# Mutating a minibinder against an archaeal Roadblock/LAMTOR2 protein

A loop aspartate, set directly beside an arginine, marked one edge of an otherwise largely helical site on the target, a Roadblock/LAMTOR2 domain-containing protein from unclassified Euryarchaeota. Every structure and binding effect described here was computed rather than measured.

Target sequence: MPLERMLRQLRDTCGAQAAAVVSRDGLVIAGDMPENISRETFAIMCATILGAGMTAATELRVSAPSHIVLATKETRIHIFEAGPRALIVLVAPPSRDDAEIRNALKPIMEEIRREIG

Starting minibinder, 92 residues: DNAVEDFIEELIEEAEEIAEEYPDDPKVQHTASITIGLLEAFHNQVVQAKRIARDSGGDGAVIEHAREVEYYNKRRAKAIMRLLRRAVREAQ

Modelled complex:
Amino acid sequence: MPLERMLRQLRDTCGAQAAAVVSRDGLVIAGDMPENISRETFAIMCATILGAGMTAATELRVSAPSHIVLATKETRIHIFEAGPRALIVLVAPPSRDDAEIRNALKPIMEEIRREIG
Amino acid sequence: DNAVEDFIEELIEEAEEIAEEYPDDPKVQHTASITIGLLEAFHNQVVQAKRIARDSGGDGAVIEHAREVEYYNKRRAKAIMRLLRRAVREAQ
């Protein structure tokens, strides 16, 4: 499946612990989550965070977020809006540059548009 | 008009009953704690999105956002409850 291969490549390129495509209802469509947690629960949590961000943006009358980062000392949890039905979750070291991540995401975003819409 | 909120409230009650029924099972306790926290967040998100829509004076995009929040949070609530019920089955 092309998404699985692309997510593996993204994970390797970014040095990430996890890279996954998640539906907005919290279902893991493709990829991997961190090994020591429930992947289903984490996916639901990430979808919920994006939803809360969209509600906050609506309150402020601004555009919905395309990218949310949970920044900790150990890691960054990136949540990217990926069309109307999906999001990308990437768990990567804090040192990884956002521009490098966005460039690596481009082919995955195109594939999501084709397969999921 | 409050069907999604009422649905989530019933799930919170079920999750709390499960936590009480399995007080010494650490997996059930952990999963129930996460489930209750998420269900409460889903409920609050629905309540807040609907308040924003009411306060918007009929803005169609804001009303549509509230409908999407109801739709997705109901589905997320079902998904997290399935995980809690699975943990219970594994405990039996």

That aspartate, Asp25, met Tyr72, Arg75 and Arg76 of the binder's third helix. The binder's second and third helices also covered a threonine-rich stretch of the target between Glu40 and Glu59. A script chose the mutations, and each trial applied them to the template, the best binder up to that point.

## Trial 1

In the valine 62 to proline variant, predicted recognition of the target was about equal to that of the template, which was retained. Both side chains lay against target Thr58. Proline often disrupts helices, but this spot in the third helix apparently tolerated it.

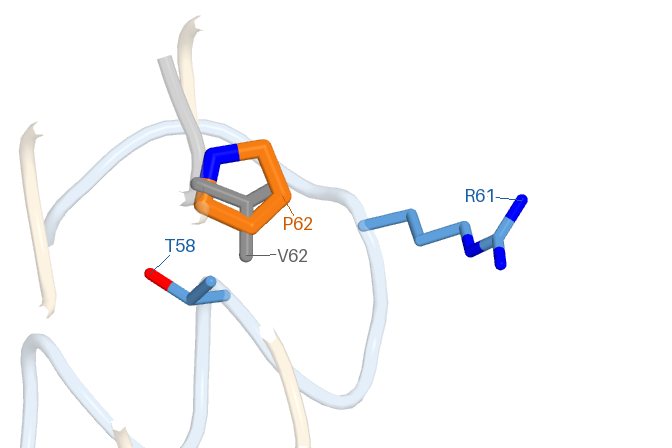
Valine 62 to proline, with the old side chain in gray, the new one in orange, and target Thr58 and Arg61 in blue. The close-ups each come from a single predicted structure, whose polar contacts are dashed; the discussion ignores those that don't recur across predictions.

## Trial 2

Computationally, the binder carrying phenylalanine 42 to leucine and alanine 91 to serine bound comparably to the template, and neither mutation was kept. Leucine preserved the second helix's contact with target Thr48, suggesting that an aromatic ring was unnecessary there. Binder Leu38 shifted from target Met45 to Ile44 and Thr48, while position 91 had no stable partner in either form.

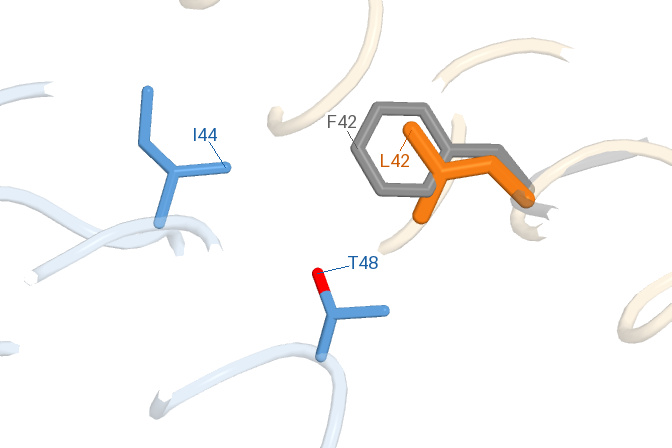
Phenylalanine 42 to leucine, with target Ile44 and Thr48.

## Trial 3

With glutamine 45 to asparagine and valine 69 to alanine introduced, predicted affinity rose, and this variant became the template. In the second helix, Gln45 had rested on target Ala52, whereas the shorter Asn45 hydrogen-bonded to target Thr55 and the Gly51 backbone. In the third, Val69 had grazed target Thr55, and Ala69 made no lasting contact. Binder Ile52 also reached target Thr58, while binder Arg76 lost its hydrogen bond to the target's Ala47 backbone. The asparagine's bonds offered a plausible explanation, although neither mutation was tested alone.

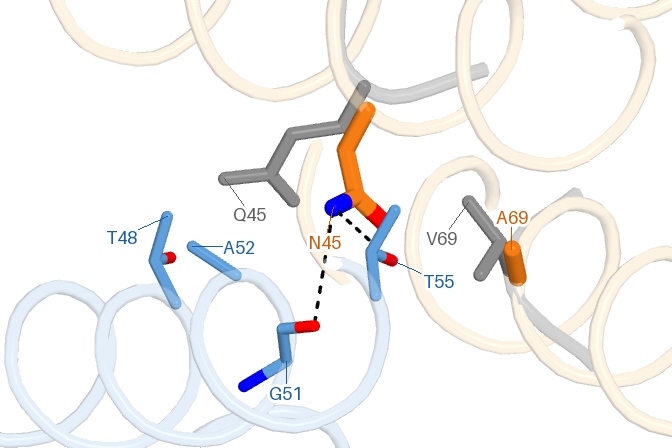
Glutamine 45 to asparagine and valine 69 to alanine, with target Thr48, Gly51, Ala52 and Thr55.

## Trial 4

In the asparagine 73 to alanine variant, modelled recognition roughly matched that of the template, which stayed in place. Neither residue at this third-helix position engaged the target steadily, and a new contact between binder Arg76 and target Ile44 brought no evident benefit.

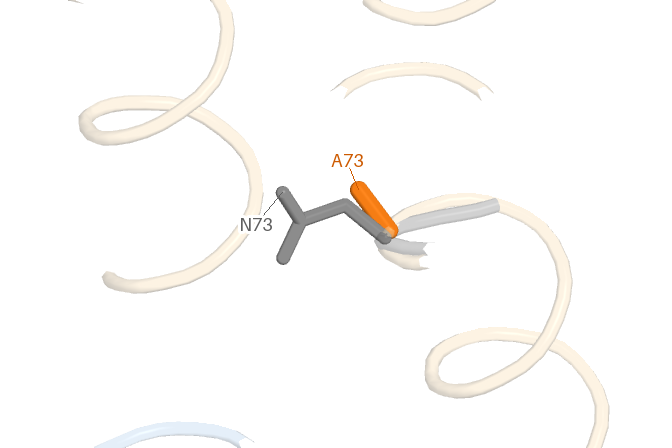
Asparagine 73 to alanine, with no target residue near enough to be drawn.

## Trial 5

The binder carrying glutamate 68 to glutamine and arginine 76 to glutamine was computed to bind far less favorably than the template and was discarded. In the template's third helix, Glu68 formed a salt bridge with target Arg24. Binder Arg76 hydrogen-bonded to that arginine's backbone, despite their like charges, and lay against target Asp25 and Ala47. The variant could not be placed reliably on the target. A weakened hold on the loop seemed likely, but the two mutations' effects could not be separated.

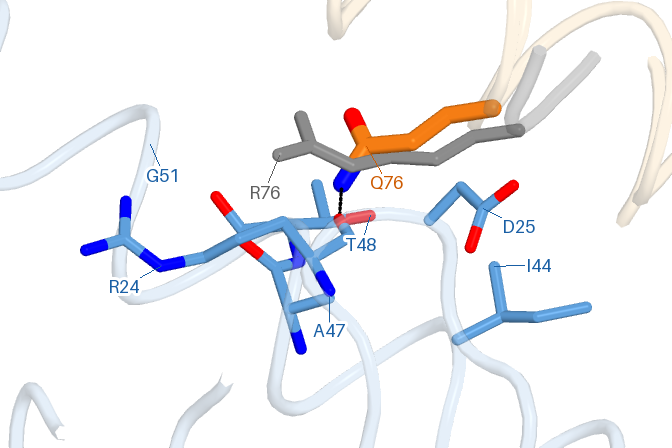
Arginine 76 to glutamine, with target residues including Arg24, Asp25 and Ala47.

## Trial 6

With valine 62 to proline introduced again, now on the newer template, predicted affinity held steady, and valine was retained. Val62 touched target Thr58 and Arg61, while proline reached only Thr58, so the Arg61 contact appeared to contribute little.

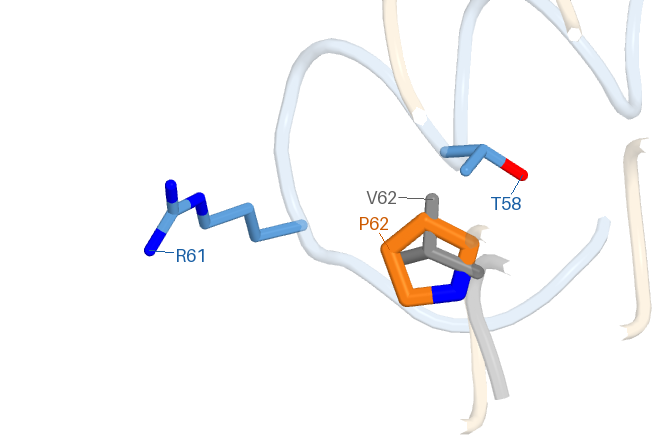
Valine 62 to proline, beside target Thr58 and Arg61.

## Trial 7

In the variant combining alanine 49 to leucine with tyrosine 72 to phenylalanine, predicted recognition was far poorer than in the template, and both were dropped. Phe72 kept the tyrosine's contacts with target Arg24 and Asp25. Ala49, in the second helix, had only brushed target Thr55, whereas leucine pressed against Thr55 and Thr58. Binder His65 lost its hydrogen bond and packing with target Thr55, and binder Ile52 lost target Thr58. Leucine may have crowded out its neighbors, though a cost from removing the tyrosine hydroxyl could not be excluded.

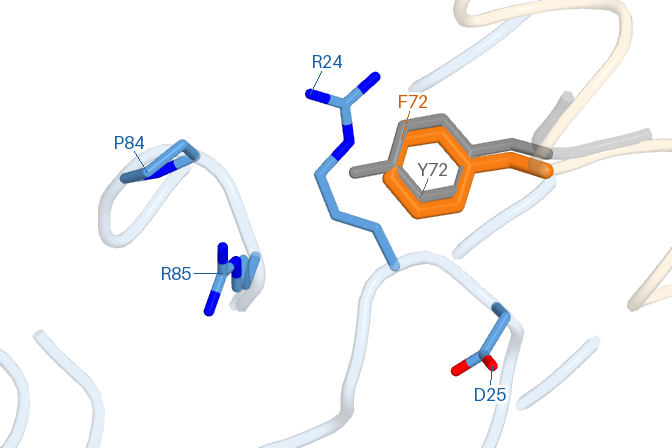
Tyrosine 72 to phenylalanine, with target Arg24, Asp25, Pro84 and Arg85.

## Trial 8

Computationally, the binder carrying arginine 75 to glutamine bound comparably to the template, which remained unchanged. Glutamine still lay against target Asp25 but could not form the arginine's salt bridge. A neutral polar side chain seemed sufficient here.

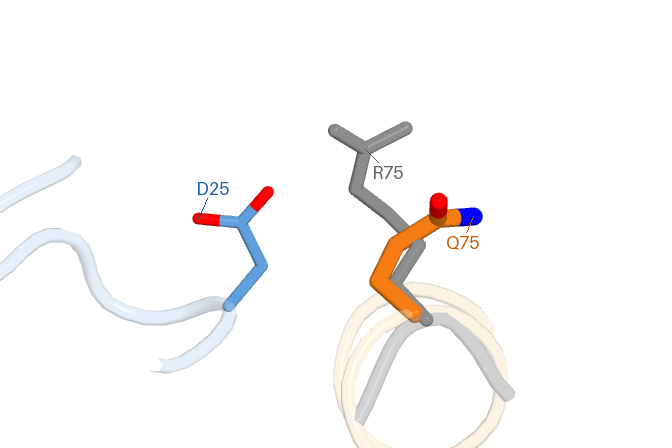
Arginine 75 to glutamine, beside target Asp25.

## Trial 9

With arginine 75 to aspartate introduced, predicted affinity fell sharply, and the mutation was rejected. The salt bridge to target Asp25 gave way to neighboring negative charges. Binder Glu68 lost its bridge to target Arg24, and binder Ile52 left target Thr58. Binder Asn45 traded its bond to target Thr55 for contact with Ala52, while binder Arg76 regained its bond to the target's Ala47 backbone. Since glutamine had been tolerated, repulsion was a likelier cause than the missing positive charge.

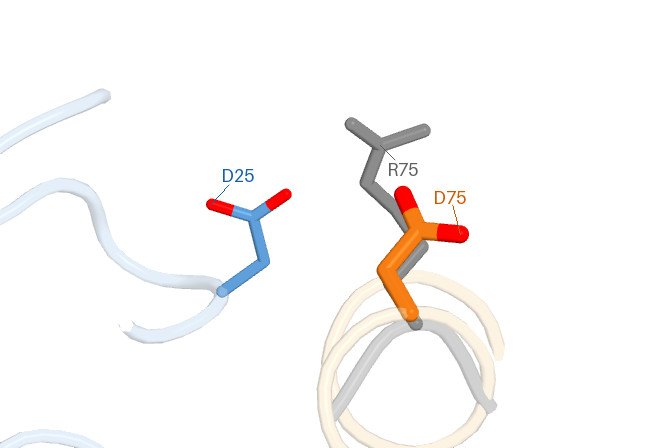
Arginine 75 to aspartate, beside target Asp25.

## Trial 10

In the variant combining leucine 38 to phenylalanine with glutamate 68 to arginine, modelled recognition was poorer than in the template, so neither was adopted. Phe38, in the second helix, kept contact with target Met45 and added Ile44. Arg68 hydrogen-bonded to the target's Pro84 backbone but replaced the salt bridge to target Arg24 with a like-charge pairing, even as binder Arg76's charge ceased to sit close to that residue. The charge reversal was a plausible cause, though it was not isolated.

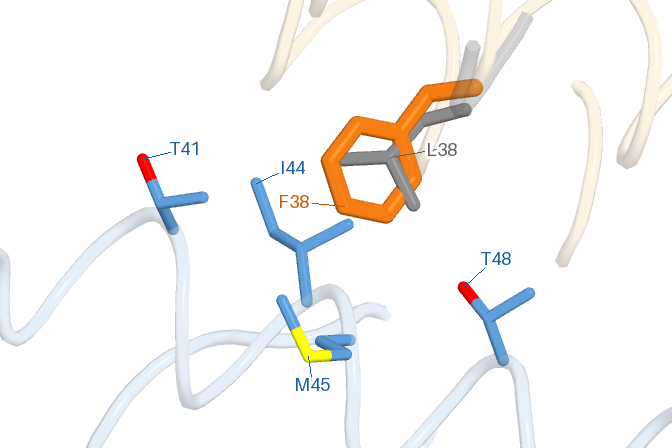
Leucine 38 to phenylalanine, with target Thr41, Ile44, Met45 and Thr48.

## Trial 11

The binder carrying arginine 76 to phenylalanine was computed to bind less favorably than the template and was set aside. The ring kept contact with target Asp25 and Ala47 and added Ile44 and Thr48, but could not hydrogen-bond to the Arg24 backbone. The links from binder Asn45, Ile52 and Glu68 to target Thr55, Thr58 and Arg24, respectively, also disappeared. Broader nonpolar contact apparently did not make up for these losses.

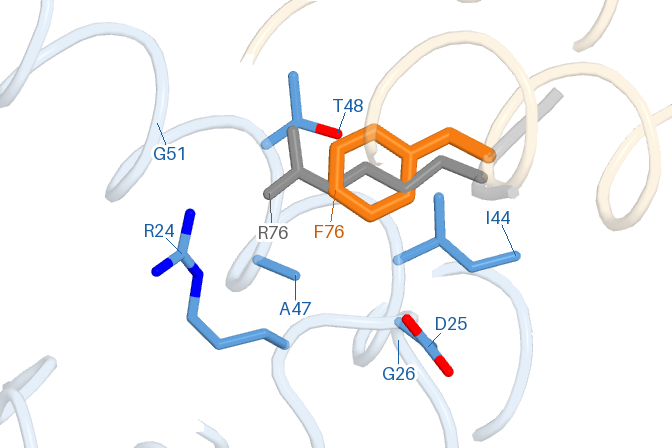
Arginine 76 to phenylalanine, with target residues including Arg24, Asp25, Ile44, Ala47 and Thr48.

## Trial 12

With alanine 49 to lysine introduced, predicted affinity fell steeply, and alanine stayed. No trustworthy bound arrangement emerged, so the lysine's contacts were unknown. Alanine had sat just within reach of target Thr55, and this result, together with the leucine variant, suggested little room for a larger residue.

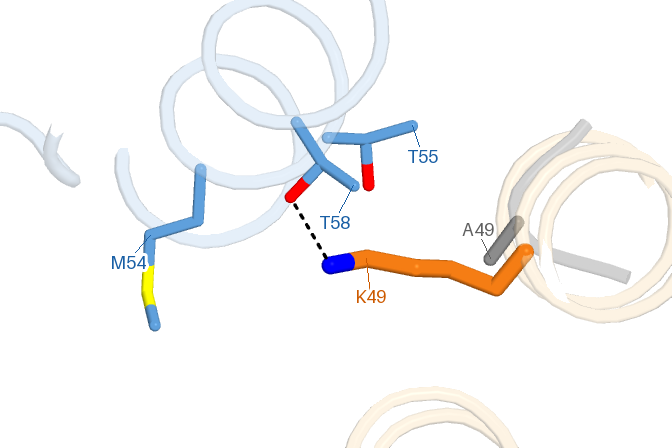
Alanine 49 to lysine, with target Met54, Thr55 and Thr58.

## Trial 13

In the leucine 83 to tyrosine variant, predicted recognition was poorer than in the template, which was kept. Tyrosine preserved this third-helix position's contacts with target Glu40 and Thr41, and it also touched and hydrogen-bonded to target Ser38. Farther away, binder Ile52 lost target Thr58. The contacts did not clearly explain the decline.

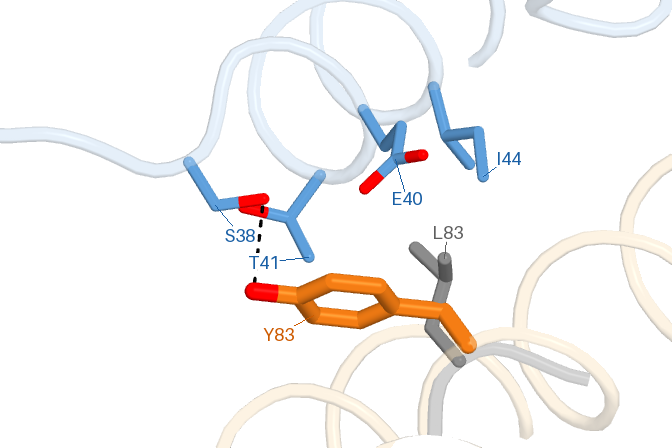
Leucine 83 to tyrosine, with target Ser38, Glu40, Thr41 and Ile44.

## Trial 14

Computationally, the binder carrying phenylalanine 42 to asparagine bound more favorably than the template and replaced it. The ring had leaned on target Ile44 and Thr48, whereas asparagine hydrogen-bonded to Thr48. Binder Arg76 gained contact with that threonine, and its charge no longer sat close to target Arg24, while binder Ile52 lost target Thr58. Because the earlier leucine variant had changed little, pairing with the threonine seemed a better explanation than simply removing the ring.

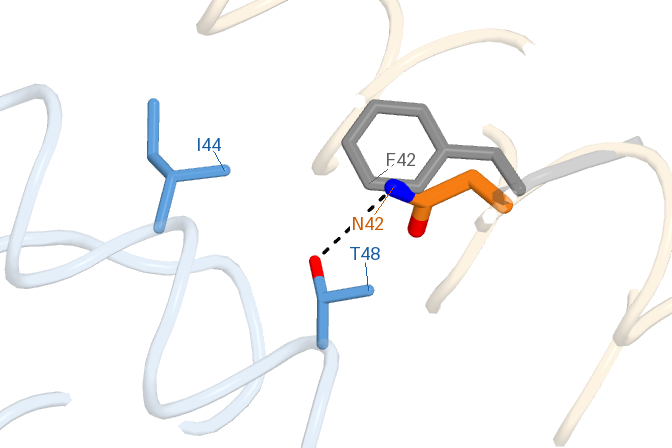
Phenylalanine 42 to asparagine, with target Ile44 and Thr48.

## Trial 15

With serine 56 to glutamate and arginine 76 to lysine introduced, modelled affinity fell a long way, and neither was carried forward. In the second helix, Glu56 turned a glancing contact with target Arg61 into a salt bridge, while binder Val62 lost touch with that arginine. Binder Ile34 gained target Thr41. Lys76 stayed against target Asp25 and Ala47, exchanged Thr48 for Ile44, and bonded to the backbone of Ala47 instead of Arg24. Positive charge alone may not have replaced arginine's reach and bonding geometry, although Glu56 could have shared the blame.

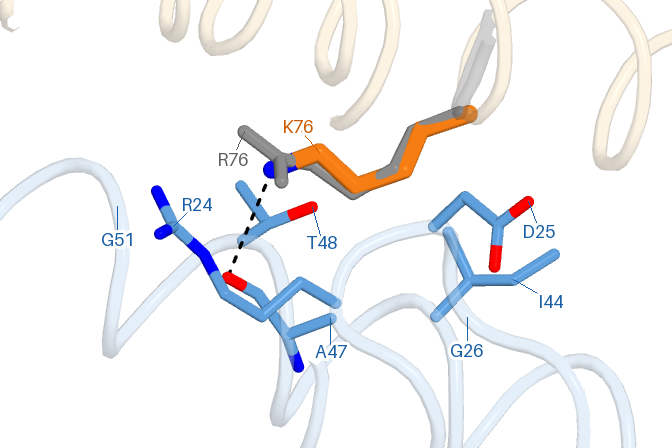
Arginine 76 to lysine, with target residues including Arg24, Asp25, Ile44 and Ala47.

## Trial 16

In the arginine 51 to lysine variant, predicted recognition was poorer than in the template, so arginine remained. From the second helix, Arg51 had formed a salt bridge with target Glu59, but lysine found no stable partner. Its shorter side chain probably could not hold the carboxylate as well.

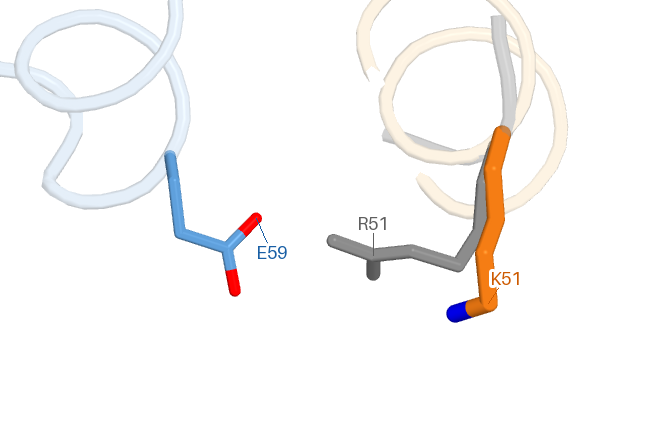
Arginine 51 to lysine, with target Glu59.

## Trial 17

Computationally, the binder carrying arginine 51 to methionine and glutamate 68 to glutamine bound less favorably than the template and was not kept. Met51 lost the salt bridge to target Glu59, and Gln68 only skimmed its former bridging partner, target Arg24. Either loss could have mattered. The milder decline than in trial 5, which also included Gln68, hinted that position 76 had weighed heavily there, although the templates differed.

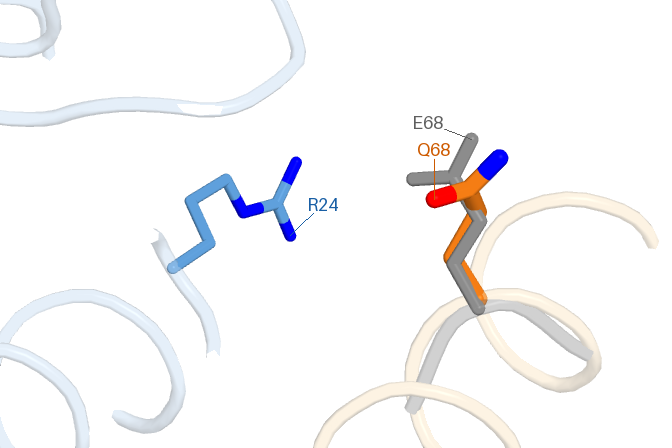
Glutamate 68 to glutamine, with target Arg24.

## Trial 18

With threonine 31 to glutamine introduced, predicted affinity rose over that of the template, and the mutation was kept. Thr31, in the second helix, had made no lasting contact. The longer glutamine just reached target Thr41, and binder Ile34 settled against the same residue. This small extension of the interface may have accounted for the gain.

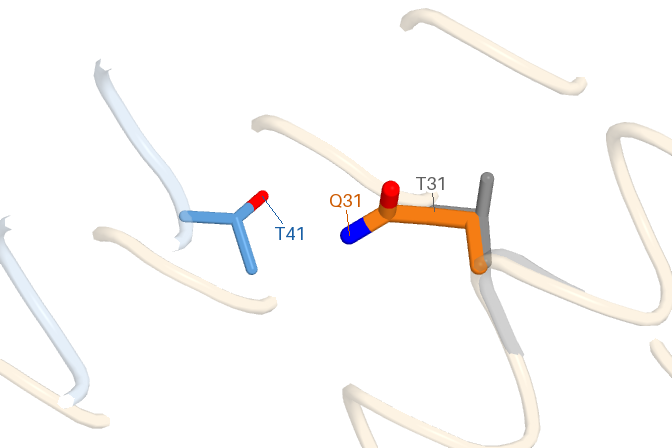
Threonine 31 to glutamine, with target Thr41.

## The final design

The best design came from trial 18 and was predicted to bind far better than the starting binder. It carried threonine 31 to glutamine, phenylalanine 42 to asparagine, glutamine 45 to asparagine and valine 69 to alanine.

Final sequence: DNAVEDFIEELIEEAEEIAEEYPDDPKVQHQASITIGLLEANHNNVVQAKRIARDSGGDGAVIEHAREAEYYNKRRAKAIMRLLRRAVREAQ

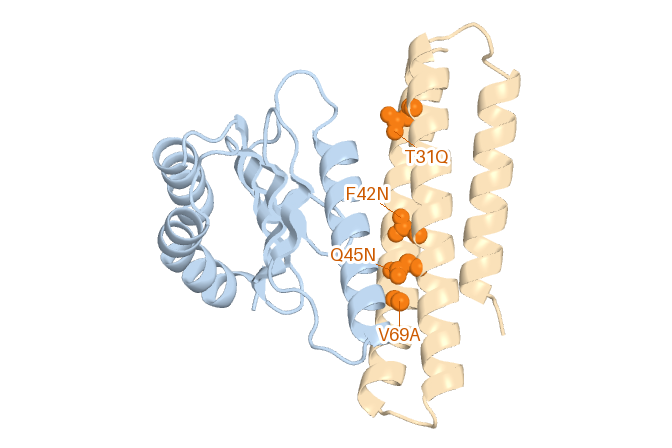
The whole final complex, with the target in pale blue, the binder in pale orange, and side chains that differ from the start as orange spheres.

## What this target wanted from a binder

Along the target's helical face, the predictions favored polar side chains that could hydrogen-bond to threonines: binder Asn42 with target Thr48, and binder Asn45 (introduced alongside Ala69) and His65 with target Thr55. They also favored glutamine at binder position 31, near target Thr41. Binder Ile34, Leu38, Ile52, Val62, Ala79, Ile80 and Leu83 supplied the surrounding nonpolar contact, though several of these were never varied.

At the target's Arg24 and Asp25 loop, the predictions favored arginine at binder position 76, bonded to the loop backbone, and either arginine or neutral glutamine at 75. Glutamate at binder position 68 appeared to suit target Arg24, but was only ever changed alongside another residue. Across the site, target Glu59 was best served by arginine at binder position 51.

The predictions argued against like charges facing the loop, bulky residues at binder position 49, tyrosine at 83, and treating lysine as interchangeable with arginine. Larger side chains that added contacts often accompanied weaker predicted binding, so the favored design kept position 49 small and matched the target's threonines with well-placed amides.